Binder variants against a hemerythrin-like domain

A tryptophan sits on one of the helices of this site, with leucines, a histidine and a phenylalanine nearby and charged residues around the edges. The target is a hemerythrin-like domain-containing protein from Bacteroidota, possibly one domain of it, and the binder is an 80-residue minibinder. All structures and binding effects here are computed, not measured, and may be mistaken.

Target sequence: MSNSPKPIKRNPALVEFSKDHHFGLLLVWKIRQGLQTGIAPVRISRYVSCCYVADLAHHFADEELYLFPHLAPSDPQRLRAEQDHTKIRSLVADIKQKPDDEVKLTAFANLLDAHIRFEERELFNQLQASMSKEELLKLLKNVPARPHLDDGAWNDIFWVRKEQKQMSHAG

Starting binder: MSEELYELLEEMYEKLKKAKSLDELVQVIVDYIFDLDAAMRLFEIYEEGFRKGNYDEAWREMLRQFSSGGISASFIRRRR

A model of the two together, with the target as the first chain:
């Protein structure tokens, strides 16, 4: 076995999708921080709704348009990914309708976390292995990188730890 | 750890210290680390430094993780 580092690289065609997943996990982290520190659920829900419209909706649509068609409609991993997207969209709608519902926020965070890890560990590995070189090159050319909206622009930073309570009270 | 790895980690650290938001921490990390779990672990280490306004412990912890094999150097993107 070679001792030199052999980086496991995501195929260049999938790199931007994988970067979206890291920001998705950051969203999960923020939700859990808010819930763990007793932040009013409506504040968390407003942010989730904003992130869905700004980022997640586009990410899911791009996967459905550009990635999933490379697997058979009956493929178990494709079916799971489509089912997860449907459930996540339903949870976002529920969160919008009843933004004080902590149970739905927890369910959303848990499902998004599991979904992202499933896609990175299983689905994307299968896509890379099953797509031809020509298909991967075409994907790389056709899928635009979408800029991520920076969380520093959000005006209600609720994921700040309790040791900053004095600042929150003054602001 | 090798000089090459140490220099790379110093480069990453200098960029992490300039982050003005948690999204910027993640943006720096994903430029260097492709593995999802490794990237989240580094985020958690540097989020603590970001919150405290001091990255000394985050730097030491990152060095420890790569030296001990807690995060594999094989998860680093090639920079060319």
């Amino acid at each position: 076995m070679s001792n030199s580092p052999k980086p496991i690289k995501r195929n260049p065609a999938l790199v931007e999708f994988s970067k979206d997943h890291h920001f998705g996990l950051l969203l999960v982290w923020k939700i859990r921080q808010g819930l763990q520190t007793g932040i009013a659920p409506v504040r968390i829900s407003r942010y989730v709704s904003c992130c869905y419209v700004a980022d997640l909706a586009h990410h899911f649509a791009d996967e459905e348009l550009y990635l999933f068609p490379h697997l058979a409609p009956s493929d178990p991993q494709r079916l799971r990914a489509e089912q997860d997207h449907t459930k996540i969209r339903s949870l976002v709608a529920d969160i919008k309708q009843k933004p004080d519902d902590e149970v739905k926020l927890t369910a959303f965070a848990n499902l998004l976390d599991a979904h992202i890890r499933f896609e990175e560990r299983e689905l994307f590995n299968q896509l890379q292995a099953s797509m031809s070189k020509e298909e991967l090159l075409k994907l790389l050319k056709n899928v635009p990188a979408r800029p991520h909206l920076d969380d520093g622009a959000w005006n209600d930073i609720f994921w700040v730890r309790k040791e900053q309570k004095q600042m929150s009270h003054a602001g | 750890m090798s000089e090459e790895l140490y220099e790379l980690l110093e480069e990453m650290y200098e960029k992490l210290k300039k982050a003005k938001s948690l999204d910027e921490l993640v943006q720096v990390i994903v430029d260097y680390i492709f593995d999802l779990d490794a990237a989240m672990r580094l985020f958690e280490i540097y989020e603590e430094g970001f919150r405290k306004g001091n990255y000394d412990e985050a730097w030491r912890e990152m060095l420890r993780q790569f030296s001990s094999g807690g995060i594999s150097a094989s998860f680093i993107r090639r920079r060319r």

The tryptophan is target W29, and the binder meets its helix mainly with helices 2 and 3. Each variant is compared with the parent sequence, meaning the best design up to that point.

Variant 1. With L22V and D37N, the binder is predicted to bind the target far less readily. In the parent, binder L22 in helix 2 lies against target L26, W29 and W159, while binder D37 in helix 3 forms a salt bridge with target R117. Valine shortens the hydrophobic reach and asparagine removes the charge. The variant has no reliable pose, and either edit could be responsible.

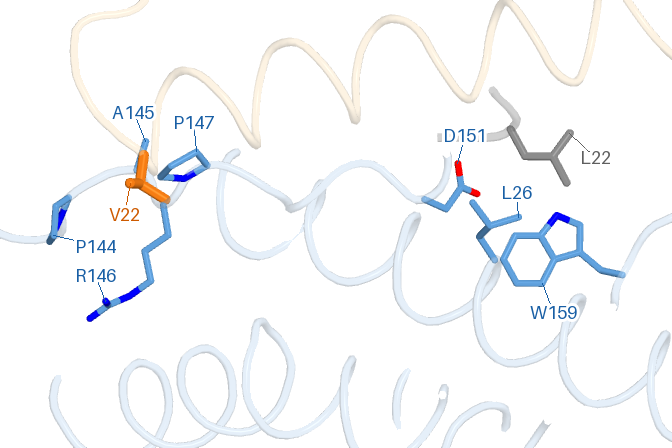
L22V laid onto the parent's pose near target L26, D151 and W159, with the old side chain gray, the new one orange and target residues blue. Dashes in these pictures mark polar contacts in a single prediction; a bond that most other predictions lack is treated as absent in the text.

Variant 2. In a word, the prediction for L22S with D35E is worse, and by a wide margin. Serine puts a small polar group where leucine met the target's tryptophans, and the binder's loop residue D35 only grazes target H22. No dependable pose emerges. Losing L22 is the likelier cause, although it is not tested alone.

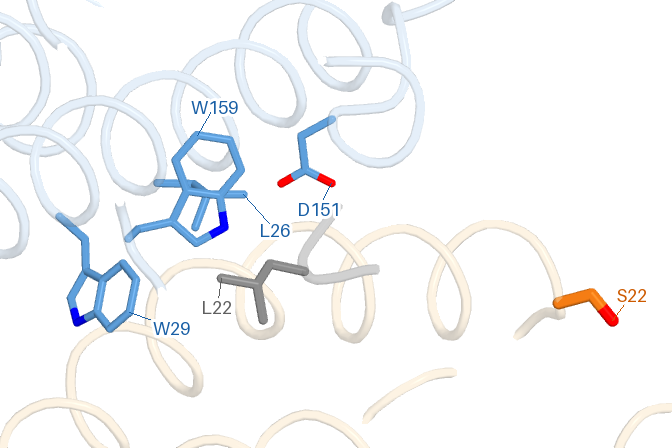
L22S laid onto the parent's pose beside target L26, W29, D151 and W159.

Variant 3. The modeled complex suggests that F43Y greatly loosens binding relative to the parent sequence. Binder F43 in helix 3 rests on target L26 and W29. Tyrosine adds only a hydroxyl, yet the binder can no longer be placed with confidence. This nonpolar patch may have neither room nor a partner for that group.

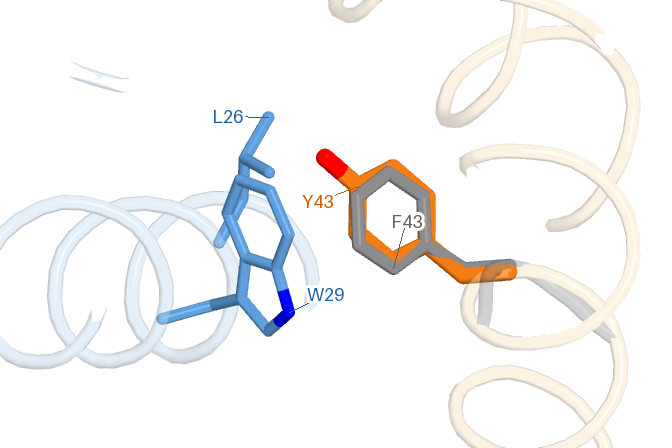
F43Y laid onto the parent's pose beside target L26 and W29.

Variant 4. Introducing S21T and L36A is expected to lower binding sharply. Binder S21, in the loop before helix 2, hydrogen-bonds to target D150 and D151, and binder L36 in helix 3 touches target H21, H22, L25, R117 and E120. Threonine keeps the hydroxyl but adds a methyl branch, while alanine removes most of the leucine side chain. With no trustworthy pose, the two effects cannot be separated.

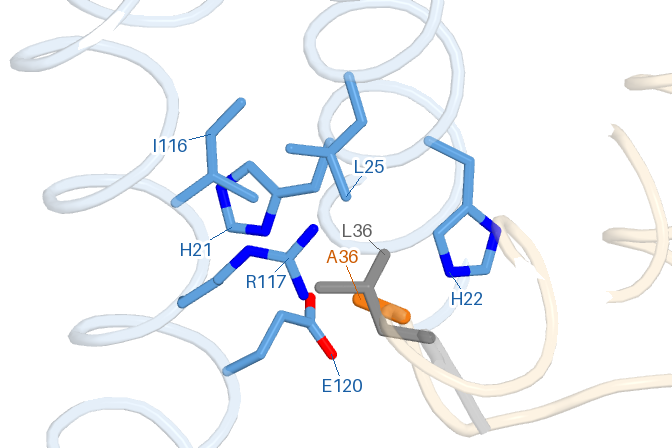
L36A among target H21, H22, L25, I116, R117 and E120.

Variant 5. Carrying I33V and F43M, the binder is modeled as binding much less readily. The binder's loop residue I33 only brushes target H22, whereas F43 covers target L26 and W29. The new pose is too uncertain to read. A flexible methionine may be a poor substitute for the flat ring, but the valine could also contribute.

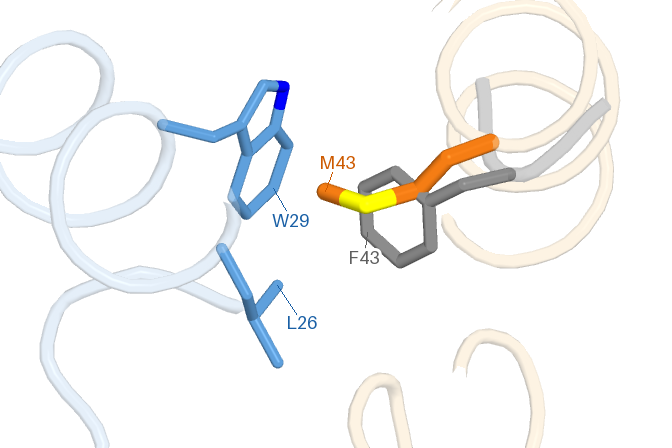
F43M next to target L26 and W29.

Variant 6. The computed verdict on D37E is much worse. Binder D37 pairs with target R117, and the longer glutamate keeps that salt bridge while also reaching target R121. These contacts look favorable and do not explain the result.

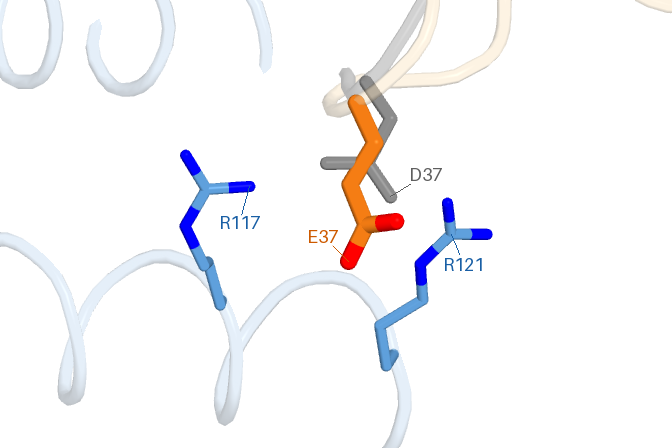
D37E with target R117 and R121.

Variant 7. The model suggests that L36Y loosens binding considerably. The tyrosine keeps leucine's contacts with target L25 and E120 and adds I116, but leaves H21, H22 and R117. Farther away, hydrogen bonds from binder S21 to target D150 and from binder D23 to target H148 disappear. The bulky ring may disturb how the whole binder sits.

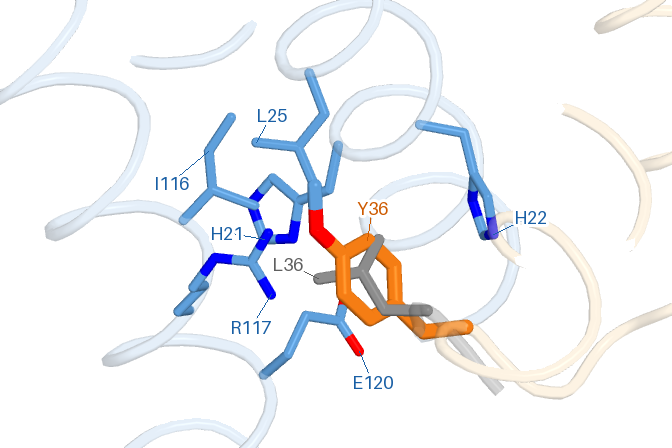
L36Y among target H21, H22, L25, I116, R117 and E120.

Variant 8. Introducing D23R and F43I is predicted to lower binding. Binder D23 in helix 2 forms a salt bridge with target K30 and hydrogen bonds with H148 and D151, though it lies near the like charges of D150 and D151. Arginine gives these up, retaining contact with target F23 and bonding to the backbone of R146. Binder I43 touches target H22 and L26 but not W29. The pose shifts: binder Q27 gains target K19, while S21 loses its hydrogen bonds and L22 leaves W29. Either edit may drive the shift, and the starting design remains the parent.

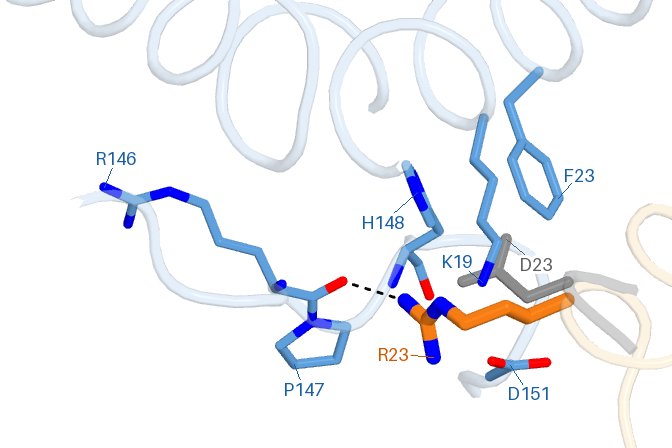
D23R with the old binder laid onto the new pose, near target K19, F23, R146, H148 and D151.

Variant 9. With V26M, the binder is expected to bind the target more readily. Methionine in helix 2 meets the same target residues as valine, H22, F23 and L26, and binder M40 gains contact with target W29. The longer, flexible side chain probably fills this largely nonpolar surface more completely. V26M is carried forward.

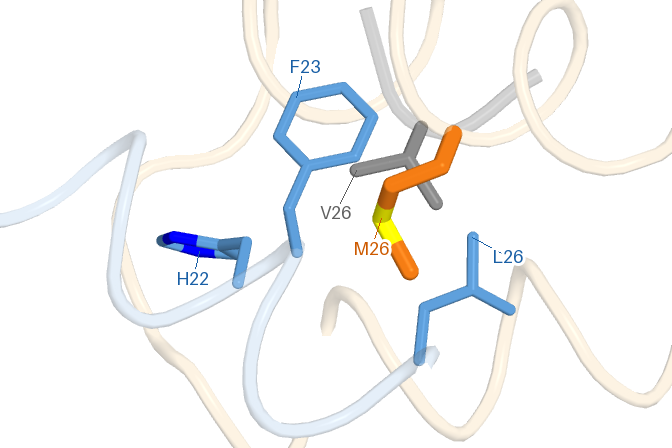
V26M against target H22, F23 and L26.

Variant 10. In a word, V30S with R77L is predicted to be better. Binder V30 in helix 2 lies against target K19 and H22, and serine adds a hydrogen bond to H22. The binder's loop residue R77 only skims target V15, K19 and H22, whereas leucine settles on V15 and removes a positive charge near K19. Binder L36 gains target I116 and binder A39 gains H22, although binder D23 loses its hydrogen bonds to H148 and D151. Both edits make chemical sense, but neither is isolated. Both enter the parent sequence.

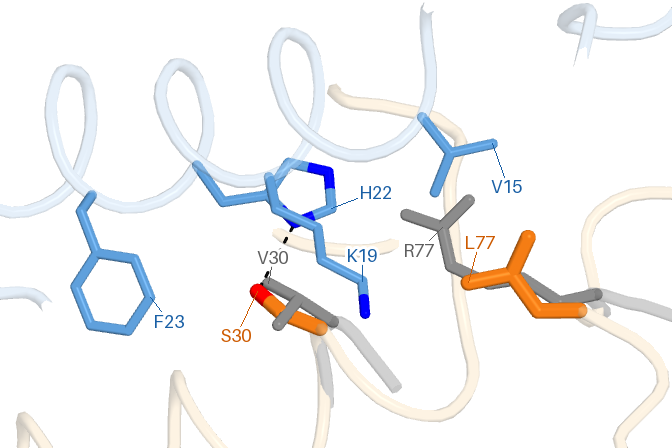
V30S and R77L near target V15, K19, H22 and F23.

Variant 11. The modeled complex suggests that L36M with D37Y leaves binding about unchanged. Methionine keeps target L25, R117 and E120 but drops H21 and I116. Binder D37, which in this parent bridges to both target R117 and R121, becomes a tyrosine that lies against R121 and hydrogen-bonds to it. The salt bridges thus appear replaceable, at least in this pairing. The parent is retained.

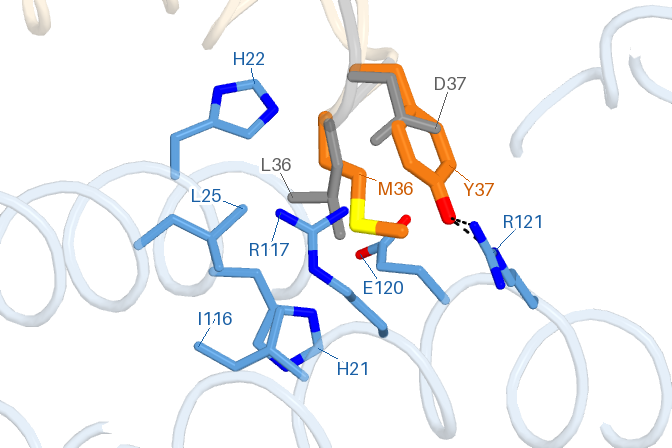
L36M and D37Y near target H21, L25, I116, R117, E120 and R121.

Variant 12. Introducing D23N and L36A is expected to raise binding. Binder D23 pairs with target K30 but sits close to the negative D151. Neutral asparagine hydrogen-bonds to K30, the backbone of L149 and, through its own backbone, D151, and it also touches target F23. Binder A36 gives up leucine's packing and merely grazes target H22, L25 and E120, while binder F34 gains target K9. Relief of charge repulsion is a plausible reason, though the edits are not separated. L36A also appeared in variant 4, so that loss may reflect S21T or the different parent. Both edits are carried forward.

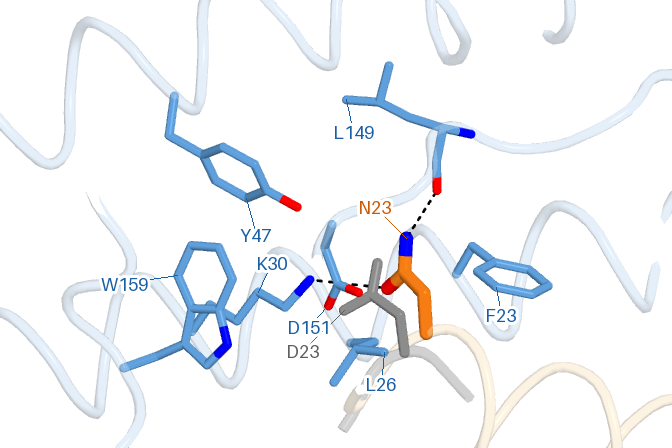
D23N among target F23, K30, L149 and D151.

Variant 13. With A36S and S74V, the binder is predicted to bind much as before. Serine turns alanine's glancing contact with target E120 into a closer one. In the binder's loop, valine rests on target K9, which S74 hardly reached. Meanwhile, binder R51 and K52 lose target E163, so gains and losses may cancel. The parent stays.

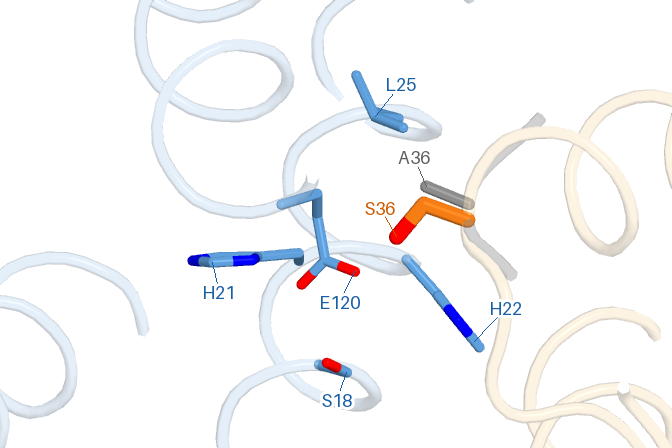
A36S near target S18, H21, H22, L25 and E120.

Variant 14. The prediction for M26A comes out far worse. Methionine spans target H22, F23 and L26, but alanine reaches only F23. Binder S30 and the backbone of binder F34 also lose their hydrogen bonds to H22, and binder N23 leaves F23. Alongside variant 9, this suggests that side-chain size at position 26 supports the surrounding interface. M26 stays.

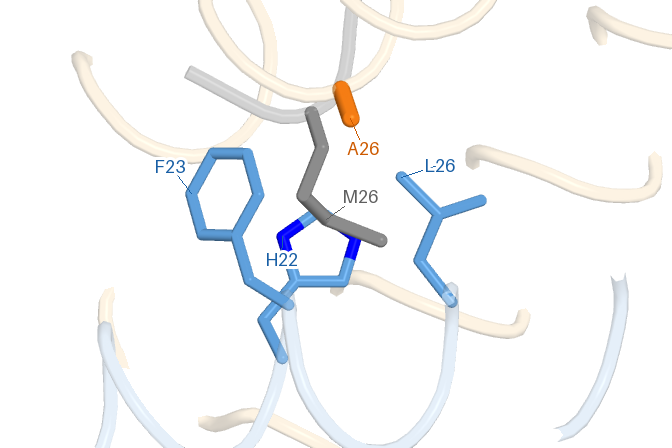
M26A beside target H22, F23 and L26.

Variant 15. The model suggests that L77I does not appreciably change binding. Leucine rests on target V15, while isoleucine only brushes V15 and K19. Binder R78 comes near the like charge of target K9, and binder K52 loses target E163. The exact fit here seems to matter little, and L77 is kept.

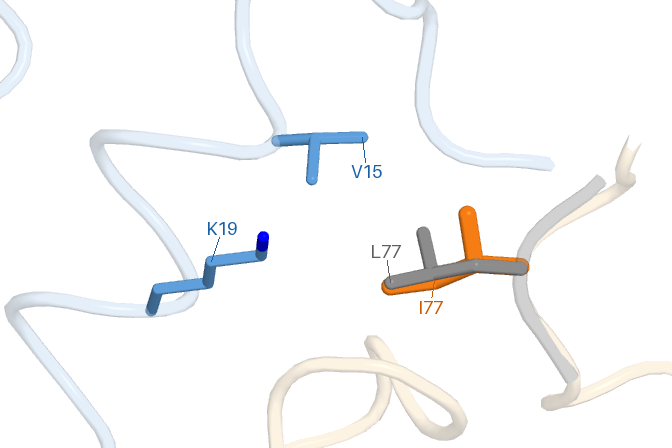
L77I near target V15 and K19.

The best design overall is variant 12, which carries D23N, V26M, V30S, L36A and R77L and is predicted to bind far better than the start, with a confidently modeled interface.

Final binder: MSEELYELLEEMYEKLKKAKSLNELMQVISDYIFDADAAMRLFEIYEEGFRKGNYDEAWREMLRQFSSGGISASFILRRR

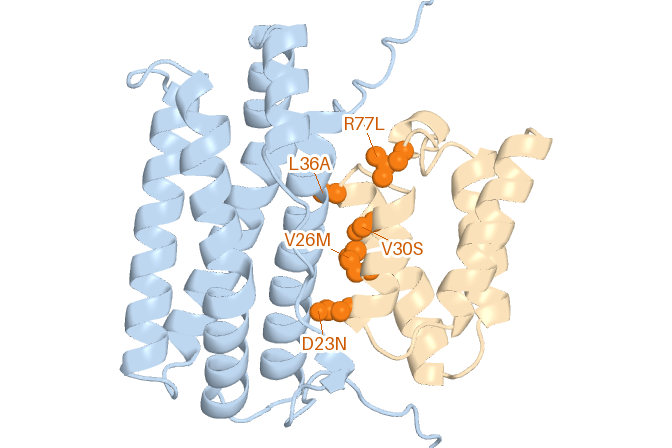
The whole final complex, with the target pale blue, the binder pale orange and side chains that differ from the start as orange spheres.

The predictions favor a binder that covers the target's H22, F23, L25, L26 and W29 with well-fitted nonpolar side chains. The clearest preferences are a long methionine at binder position 26 and phenylalanine at 43. Leucine at 22, against target W29 and W159, also seems worth keeping, although it was only changed in paired edits.

Around that core, the favored design has a neutral amide at binder position 23 between target K30 and D151, and serines at 21 and 30 that hydrogen-bond to target D151 and H22. Its aspartates at 31 and 37 meet target K19 and the R117 and R121 pair. Position 36 can be small in this design, and 77 accepts either leucine or isoleucine near target V15. The predictions argue against alanine at 26, tyrosine at 36 or 43 and glutamate at 37, and less directly against shrinking L22 or placing arginine at 23.